The target is a GIY-YIG nuclease family protein from the Bacteroidota/Chlorobiota group, possibly a single domain of it, and the starting design is a helical minibinder of 94 residues.

Target sequence: MNSGTYQLYIHVKKDLKIKVGSLGVCFFPKGLYNYTGSAMKNLEQRIARHKSKVKKIHWHIDYLLTSKSTEIIKVRKYPSTERKECYYNQKMTRKKGAFIPVKGFGSSDCRECESHLVGIR

Starting binder sequence: QAFGMKADELREAAERMNLEELIELLLEMAPPFLAAERERAEAEGDPEEAKRVGAGYVRRLYERAKRKERLSREEVLEGIRMISLLFADELDAQ

Modelled complex:
């Protein structure tokens, strides 16, 4: 099955200040982050694209992941014919130490989540 | 003795530990974490994933700690945070 929800665990190696499309200049403290997304086709290709530092910017997460000061340290996949990114993202936002660095990050398709990028202290 | 701690508890406890305590914790937690990461990578058939940075960061810290090399509190704490986040399902299931 090449569809479902995925989570990227991201290490931000130093404090970052970068412009993220229409969200403007955003601040990402050094630390660990979880990004939740979904792909209803070509899931493996989507994940491979996220791992690349050289790509055309398309999503909010691309601005963060193309920085040389970030790296994906783990990927979790949840194969499904349904979109479950809000469910998995909400589990991350409920963890102790969770914080939202940027409101509206990657959450335009989800009415229930403030952000799909969650920092973990 | 970190076994029996939930991931959130481990992360919170680690924030209060000194360097010596953090190194002891790293030496306890790194082996099962690294074994689990290897098993997952092998099951997925992706040898590059077995070398991925998260497991690699913890593995290098673990090897340095075993060799009694100098480590900073911040380095070891970051490694423990990675373990607590990436190994959460395993920690919470025990």
């Amino acid at each position: 099955m090449n569809s479902g929800t995925y989570q990227l665990y991201i290490h931000v190696k130093k404090d970052l200040k970068i412009k993220v499309g229409s969200l403007g200049v955003c601040f990402f403290p050094k630390g660990l982050y979880n990004y939740t997304g979904s792909a209803m086709k070509n899931l493996e290709q989507r994940i491979a694209r996220h791992k690349s530092k050289v790509k055309k910017i398309h999503w909010h997460i691309d601005y963060l992941l193309t920085s040389k000061s970030t790296e994906i340290i783990k990927v979790r996949k949840y194969p499904s014919t349904e979109r479950k990114e809000c469910y998995y993202n909400q589990k991350m936002t409920r963890k102790k130490g969770a914080f939202i660095p940027v409101k509206g990050f990657g959450s335009s398709d989800c009415r229930e989540c403030e952000s799909h990028l969650v920092g973990i202290r | 003795q970190a076994f029996g701690m939930k991931a959130d508890e481990l992360r919170e406890a680690a924030e209060r530990m000194n360097l010596e305590e953090l190194i002891e914790l790293l030496l306890e937690m790194a082996p099962p974490f690294l074994a689990a990461e290897r098993e997952r990578a092998e099951a997925e058939g992706d040898p590059e994933e077995a070398k991925r940075v998260g497991a690699g960061y913890v593995r290098r810290l673990y090897e340095r700690a075993k060799r009694k090399e100098r480590l900073s509190r911040e380095e070891v704490l970051e490694g423990i945070r990675m373990i607590s986040l990436l190994f959460a399902d395993e920690l919470d299931a025990q």

The binder lays its fourth helix across the target's strands, where binder M82, L85 and L86 meet a largely hydrophobic patch formed by target Y9, L32, I73 and I120. Polar contacts surround this patch. Binder R11 hydrogen-bonds to the backbone of target K96 and R121, while binder E37, E74 and D89 form salt bridges with target K74, K30 and R76, respectively. Binder R40 and R52 lie near target K74 and K51.

Every structure and binding outcome here is computed, and none comes from an experiment. Edits always refer to binder residues.

## Variant 1

How does the starting design respond to R11Y and E37N together?

Result: The variant ranks worse, and the starting design stays. No reliable binding arrangement emerges, so the new side chains have no contacts to examine. Tyrosine replaces the arginine that bonded to the backbone of target K96 and R121, and neutral asparagine cannot keep the salt bridge to target K74. Either change could be responsible.

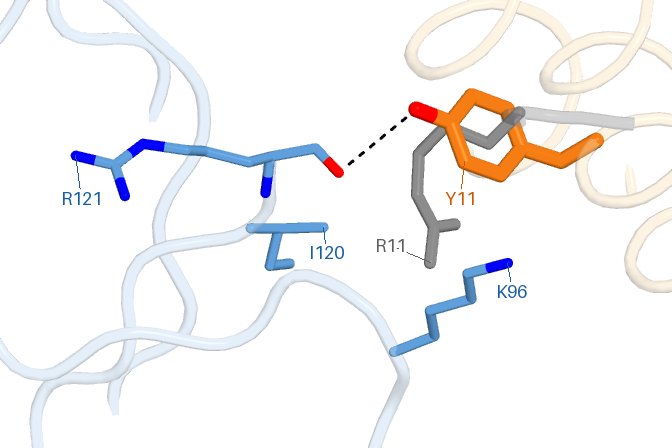
R11Y is shown with target K96, I120 and R121, with the old side chain gray, the new one orange and the target's residues blue. Here and below, any dashes link polar atoms that lie close in one sampled model; some don't hold up in repeat predictions, and the text doesn't count them.

## Variant 2

What happens when R52D reverses a charge in a binder loop?

Result: Predicted binding is stronger, and R52D is carried forward. The arginine sat near the positive target K51, whereas the aspartate rests against target K74 and forms a salt bridge with it. Trading repulsion for attraction probably helps. Binder G54 also gains a backbone hydrogen bond to target I73, although binder L86 loses its bond to target K74 and binder D89 its bridge to target R76.

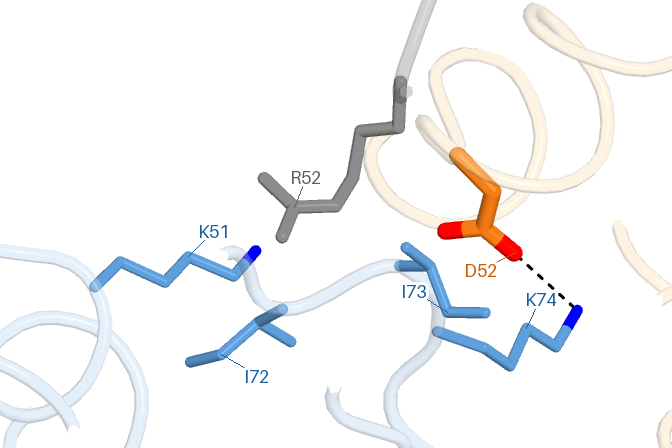
R52D is shown with target K51, I72, I73 and K74.

## Variant 3

How does the design fare with Y57R in helix 3 and L85F in helix 4?

Result: It ranks better, and both edits are kept. Binder Y57 had no lasting contact, but arginine hydrogen-bonds to target H11 and forms a salt bridge with target E71. Binder F85 retains the leucine's contacts with target Y9, L32 and I120, and its larger ring also reaches Y33 and I73. Both edits could contribute, and the gain comes despite the loss of the bridge from binder D52 to target K74.

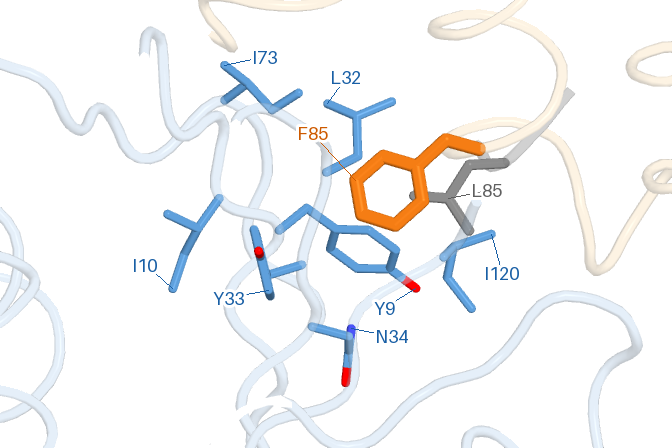
L85F is shown with target Y9, L32, Y33, I73 and I120.

## Variant 4

Do the conservative edits V53I and M82L change anything?

Result: The ranking stays about the same, and neither edit is kept. Binder I53 preserves the valine's side-chain contact and backbone hydrogen bond with target I73 but no longer meets target E71. Binder L82 only grazes target I73, where methionine sat against it, and binder R57 loses its bond to target H11. These small losses appear tolerable.

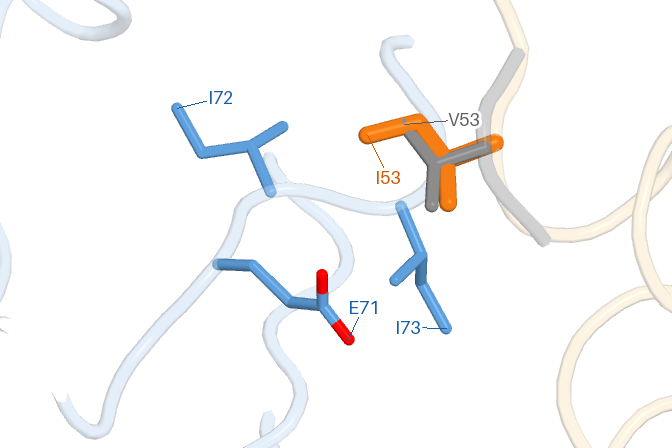
V53I is shown with target E71, I72 and I73.

## Variant 5

What follows from E15A in helix 1 and K51Y in a binder loop?

Result: Predicted affinity rises, and both edits join the best design so far. Neither position holds a lasting contact with the target before or after, so the contacts do not explain the gain.

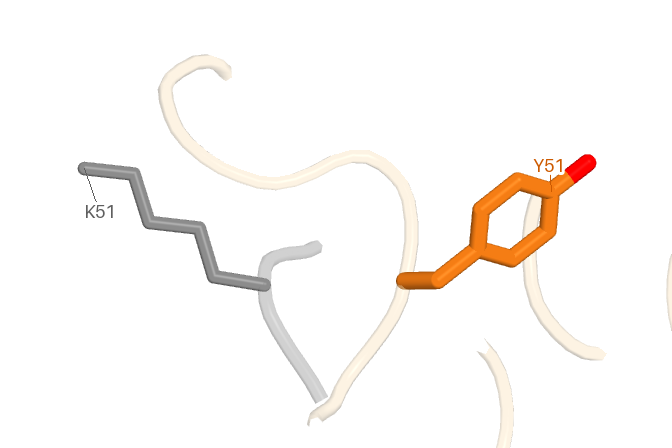
The binder's K51Y edit is shown with the old binder laid onto the new pose and no target residue close enough to be drawn.

## Variant 6

What does V53L do on its own?

Result: Predicted binding is weaker, so valine stays. Binder V53 lay against target E71 and I73, while leucine meets only I73. Isoleucine also lost E71 in variant 4 without an evident cost, so that loss is an incomplete explanation. The position may prefer a side chain that branches close to the backbone, as valine and isoleucine do.

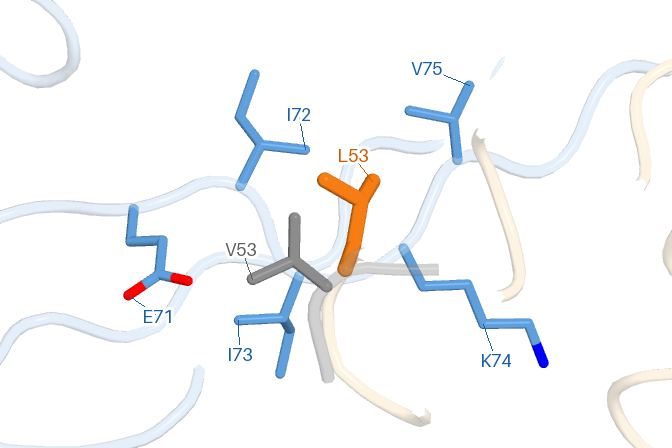
V53L is shown with target E71, I73, K74 and V75.

## Variant 7

How do E74Q and F85Y, both in helix 4, affect the prediction?

Result: Predicted affinity falls sharply, and both are discarded. Binder Q74 gives up the salt bridge to target K30. Binder Y85 stays against target Y9, L32, I73 and I120 and now hydrogen-bonds to the backbone of target Y33 and N34, while binder R11 loses its bond to target K96. The missing charge or the cost of burying a hydroxyl could be to blame. Either way, new hydrogen bonds do not guarantee a better design.

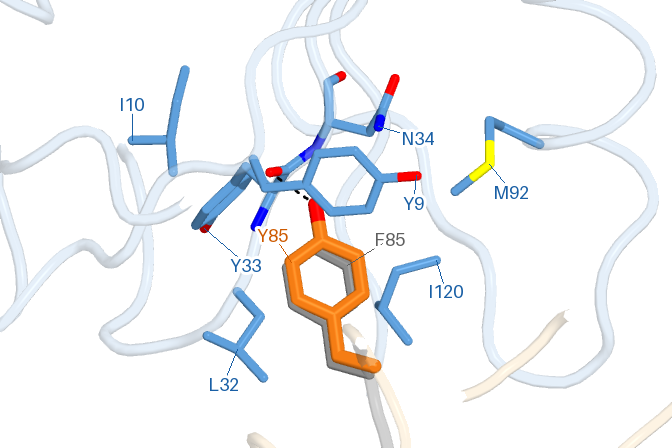
F85Y is shown with target Y9, L32, Y33, N34 and I120.

## Variant 8

What is the effect of pairing E78N with L86E?

Result: The variant ranks far worse and is dropped, with no dependable placement on the target. Binder E78 had hydrogen-bonded to target H11, and binder L86 had nestled against target Y9, I73 and K74. A carboxylate in that largely nonpolar spot is plausibly costly, but the shorter, neutral side chain at 78 may matter too.

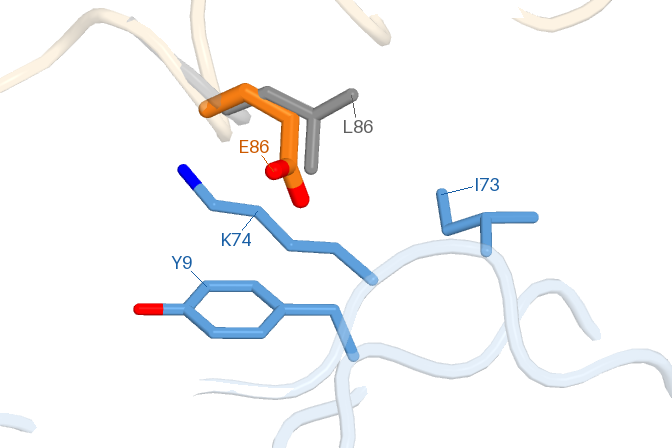
L86E is shown with target Y9, I73 and K74, with the variant laid onto the earlier design's pose.

## Variant 9

Where does R40E, a charge reversal in helix 2, leave the design?

Result: Predicted binding strengthens, and R40E is carried forward. Arginine placed a positive charge near target K74, whereas glutamate forms salt bridges with both K74 and R76. Binder E37 now reaches target R76 too, as binder D89 lets go of it. Binder F85 adds contact with target N34, and binder L86 gains a backbone bond to target R76. As with R52D, an acid seems to suit this basic stretch of the target.

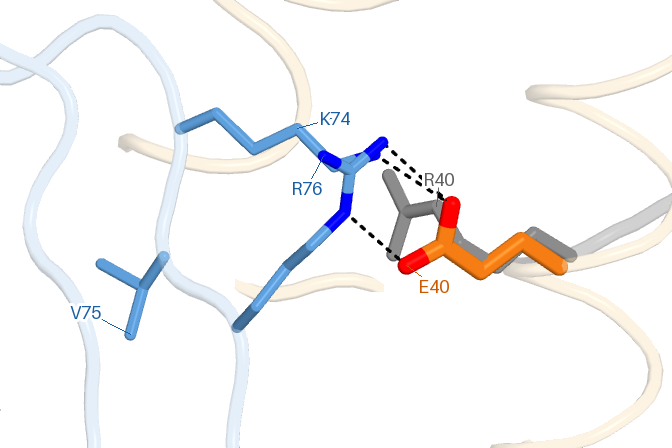
R40E is shown with target K74, V75 and R76.

## Variant 10

How does the combination of E49D, F85H and L86F perform?

Result: Predicted binding is much weaker, and none of the edits survives. The smaller, more polar binder H85 retains only target L32 and I120, losing Y9, Y33, N34 and I73. Binder F86 makes the same contacts as leucine, and D49 loses just a glancing contact with target K51. Binder E37 and E40 also release target R76, and binder R11 releases target K96. Poorer filling of the hydrophobic patch is a likely cause, though it is not isolated.

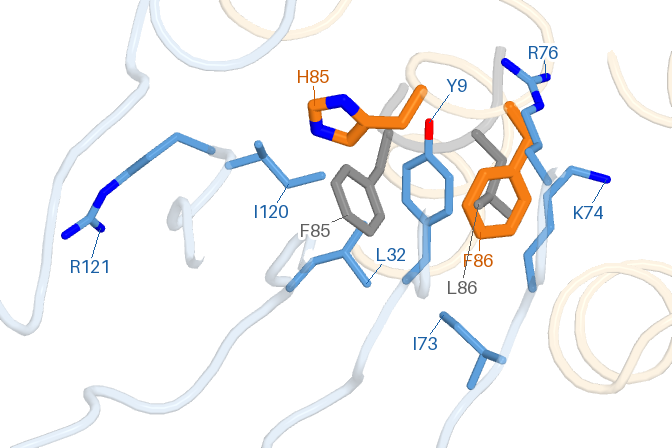
F85H and L86F are shown with target Y9, L32, I73, K74, R76 and I120.

## Variant 11

What comes of introducing two leucines, E40L and G54L?

Result: The design ranks far worse, and the edits are rejected. The prediction cannot place the binder with any certainty. Leucine at 40 cannot form the salt bridges to target K74 and R76. Binder G54 had bonded backbone to backbone with target I73, and a bulky side chain might obstruct so close an approach.

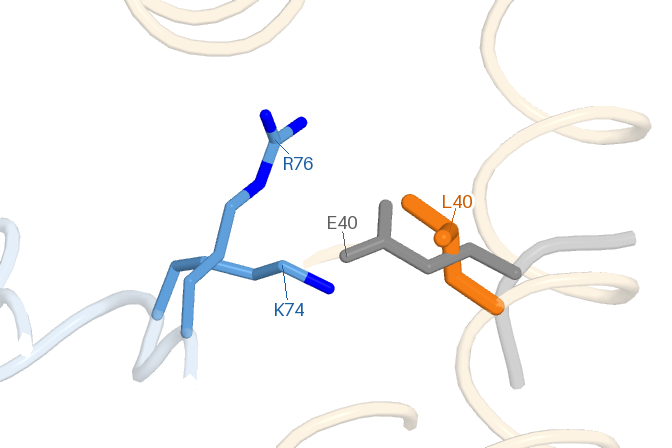
E40L is shown with target K74 and R76.

## Variant 12

What does R11Y do alone in the best design so far?

Result: Predicted affinity drops steeply, so arginine stays. Binder R11 lay against target I120 and hydrogen-bonded to the backbone of target K96 and R121. Tyrosine touches I120 and R121 but makes neither bond, and binder F85 loses target N34. Arginine's reach and hydrogen-bond donors appear important here, which also fits variant 1.

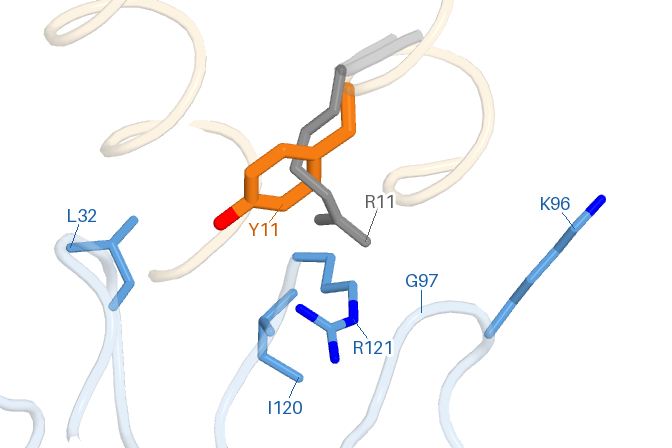
R11Y is shown with target L32, K96, I120 and R121.

## Variant 13

How does the binder take E48M, A50L and R81Y?

Result: Predicted binding is essentially unchanged, and the edits are not adopted. Binder position 48 has no lasting contact either way, and L50 loses the alanine's contact with target K51. Binder Y81 merely brushes target L32, giving up the arginine's bonds to the backbone of target I120 and R121. Those bonds seem less important than the ones from binder R11, unless the other edits compensate.

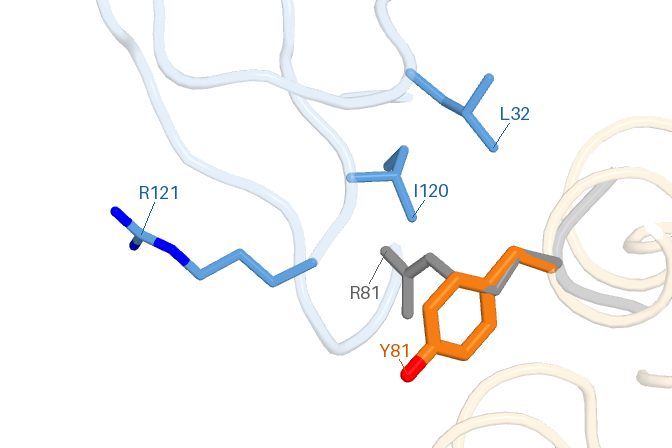
R81Y is shown with target L32, I120 and R121.

## Variant 14

What difference do E48V and R57H make?

Result: The variant ranks about level with the best design so far, which stays. Binder position 48 again makes no lasting contact. Histidine at 57 replaces the bond to target H11 and the salt bridge to target E71 with a hydrogen bond to E71, while binder D52 regains its bridge to target K74. A polar partner for target E71 may be sufficient here.

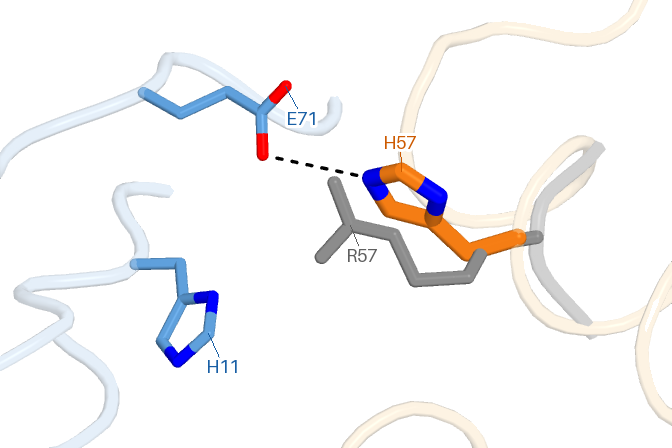
R57H is shown with target H11 and E71.

## Variant 15

What happens with E37R, E40G and R81K together?

Result: Predicted binding weakens greatly, and the edits are discarded. Both binder glutamates had formed salt bridges with target K74 and R76. Now binder R37 sets a positive charge against target K74, and G40 makes no lasting contact. Binder K81 loses the bonds to target I120 and R121, but a similar loss was tolerated in variant 13, so removing the acids is the likelier cause.

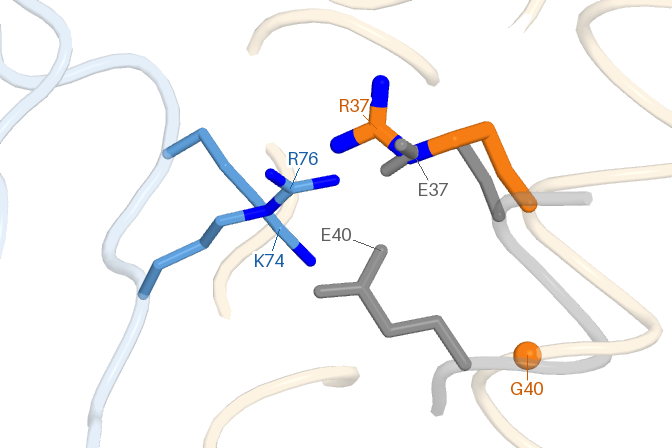
E37R and E40G are shown with target K74 and R76.

## Variant 16

How does F85L, a return to the starting residue, compare?

Result: It ranks worse, so phenylalanine stays. Leucine still meets target Y9, L32 and I120 but falls short of Y33, N34 and I73. Binder L86 also loses target I73, and binder D89 and D92 lose their bridges to target K95. This single edit supports a contribution from L85F in variant 3, probably because the ring fills the patch more fully.

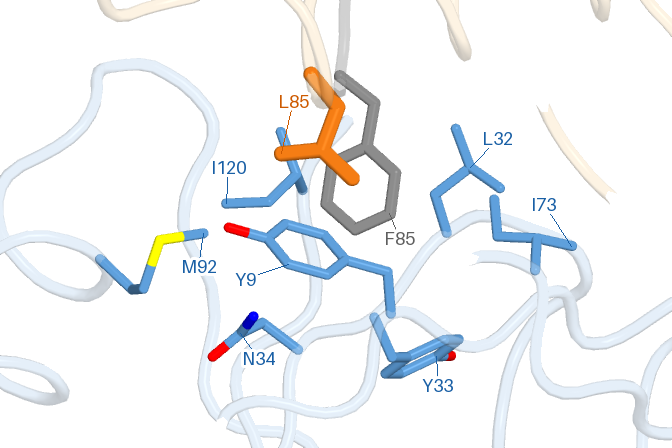
F85L is shown with target Y9, L32, Y33, N34, I73 and I120.

## Variant 17

What do E49Q, L86I and E90R do in combination?

Result: Predicted affinity increases, and all three are carried forward. Binder I86 keeps the contacts with target I73 and K74 and the backbone bond to target R76, but leaves target Y9. Binder Q49 loses a faint contact with target K51, and position 90 has no lasting partner before or after. Binder R57 also loses its bond to target H11, and binder F85 loses target I73. These changes offer no clear reason for the gain.

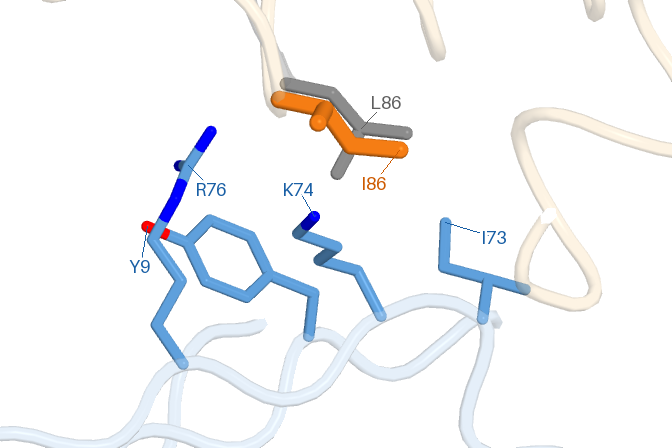
L86I is shown with target Y9, I73, K74 and R76.

## Variant 18

How does the design respond to E40A with F85E?

Result: It ranks far worse, with no trustworthy bound arrangement, and both edits are dropped. Alanine cannot keep binder E40's bridges to target K74 and R76. Glutamate puts a charge where binder F85 sat against target Y9, L32, Y33, N34 and I120. Either could plausibly disrupt the interface.

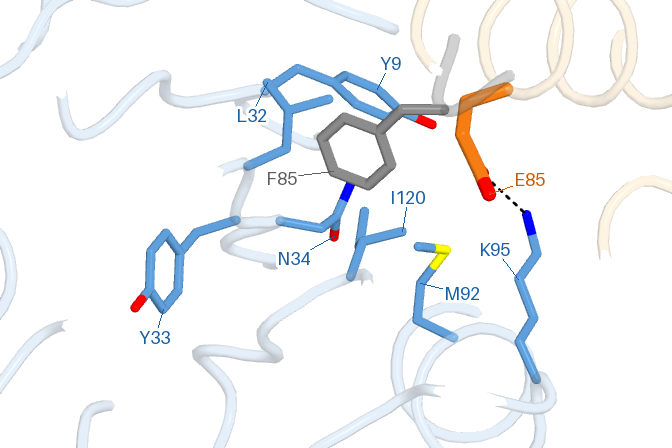
F85E is shown with target Y9, L32, Y33, N34, K95 and I120.

## The overall best design

Variant 17 is the overall best. It carries E15A, R40E, E49Q, K51Y, R52D, Y57R, L85F, L86I and E90R, ranks far better than the starting design and has a confidently predicted interface.

Final binder sequence: QAFGMKADELREAAARMNLEELIELLLEMAPPFLAAEREEAEAEGDPEQAYDVGAGRVRRLYERAKRKERLSREEVLEGIRMISFIFADRLDAQ

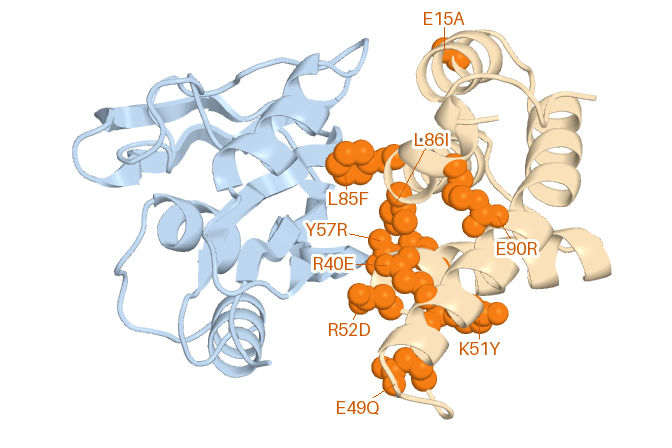
The whole final complex is shown with the target pale blue, the binder pale orange and the side chains that differ from the start as orange spheres.

## What this target wants

The predictions favor a hydrophobic center on helix 4. Phenylalanine at binder 85 covers target Y9, L32, Y33, N34 and I120, with binder M82 and I86 alongside on target I73. Leucine at 85 ranks worse, and every variant with a more polar residue at 85 or 86 ranks far worse, though always with accompanying edits.

Around that center, the predictions favor acids at binder 37, 40 and 52, facing the basic strand that carries target K74 and R76. They also favor arginine at binder 11, bonding to the target backbone at K96. Helix 3 appears best served by valine or isoleucine at 53, glycine at 54 next to target I73, and arginine or histidine at 57 for target E71. Binder E74 and E78, which meet target K30 and H11, are prudent to keep, although neither was changed alone.

On these predictions, the things to avoid are positive charges near target K74, removal of the helix 2 acids, polar or charged groups in the hydrophobic center, tyrosine at binder 11 and leucine at binder 53.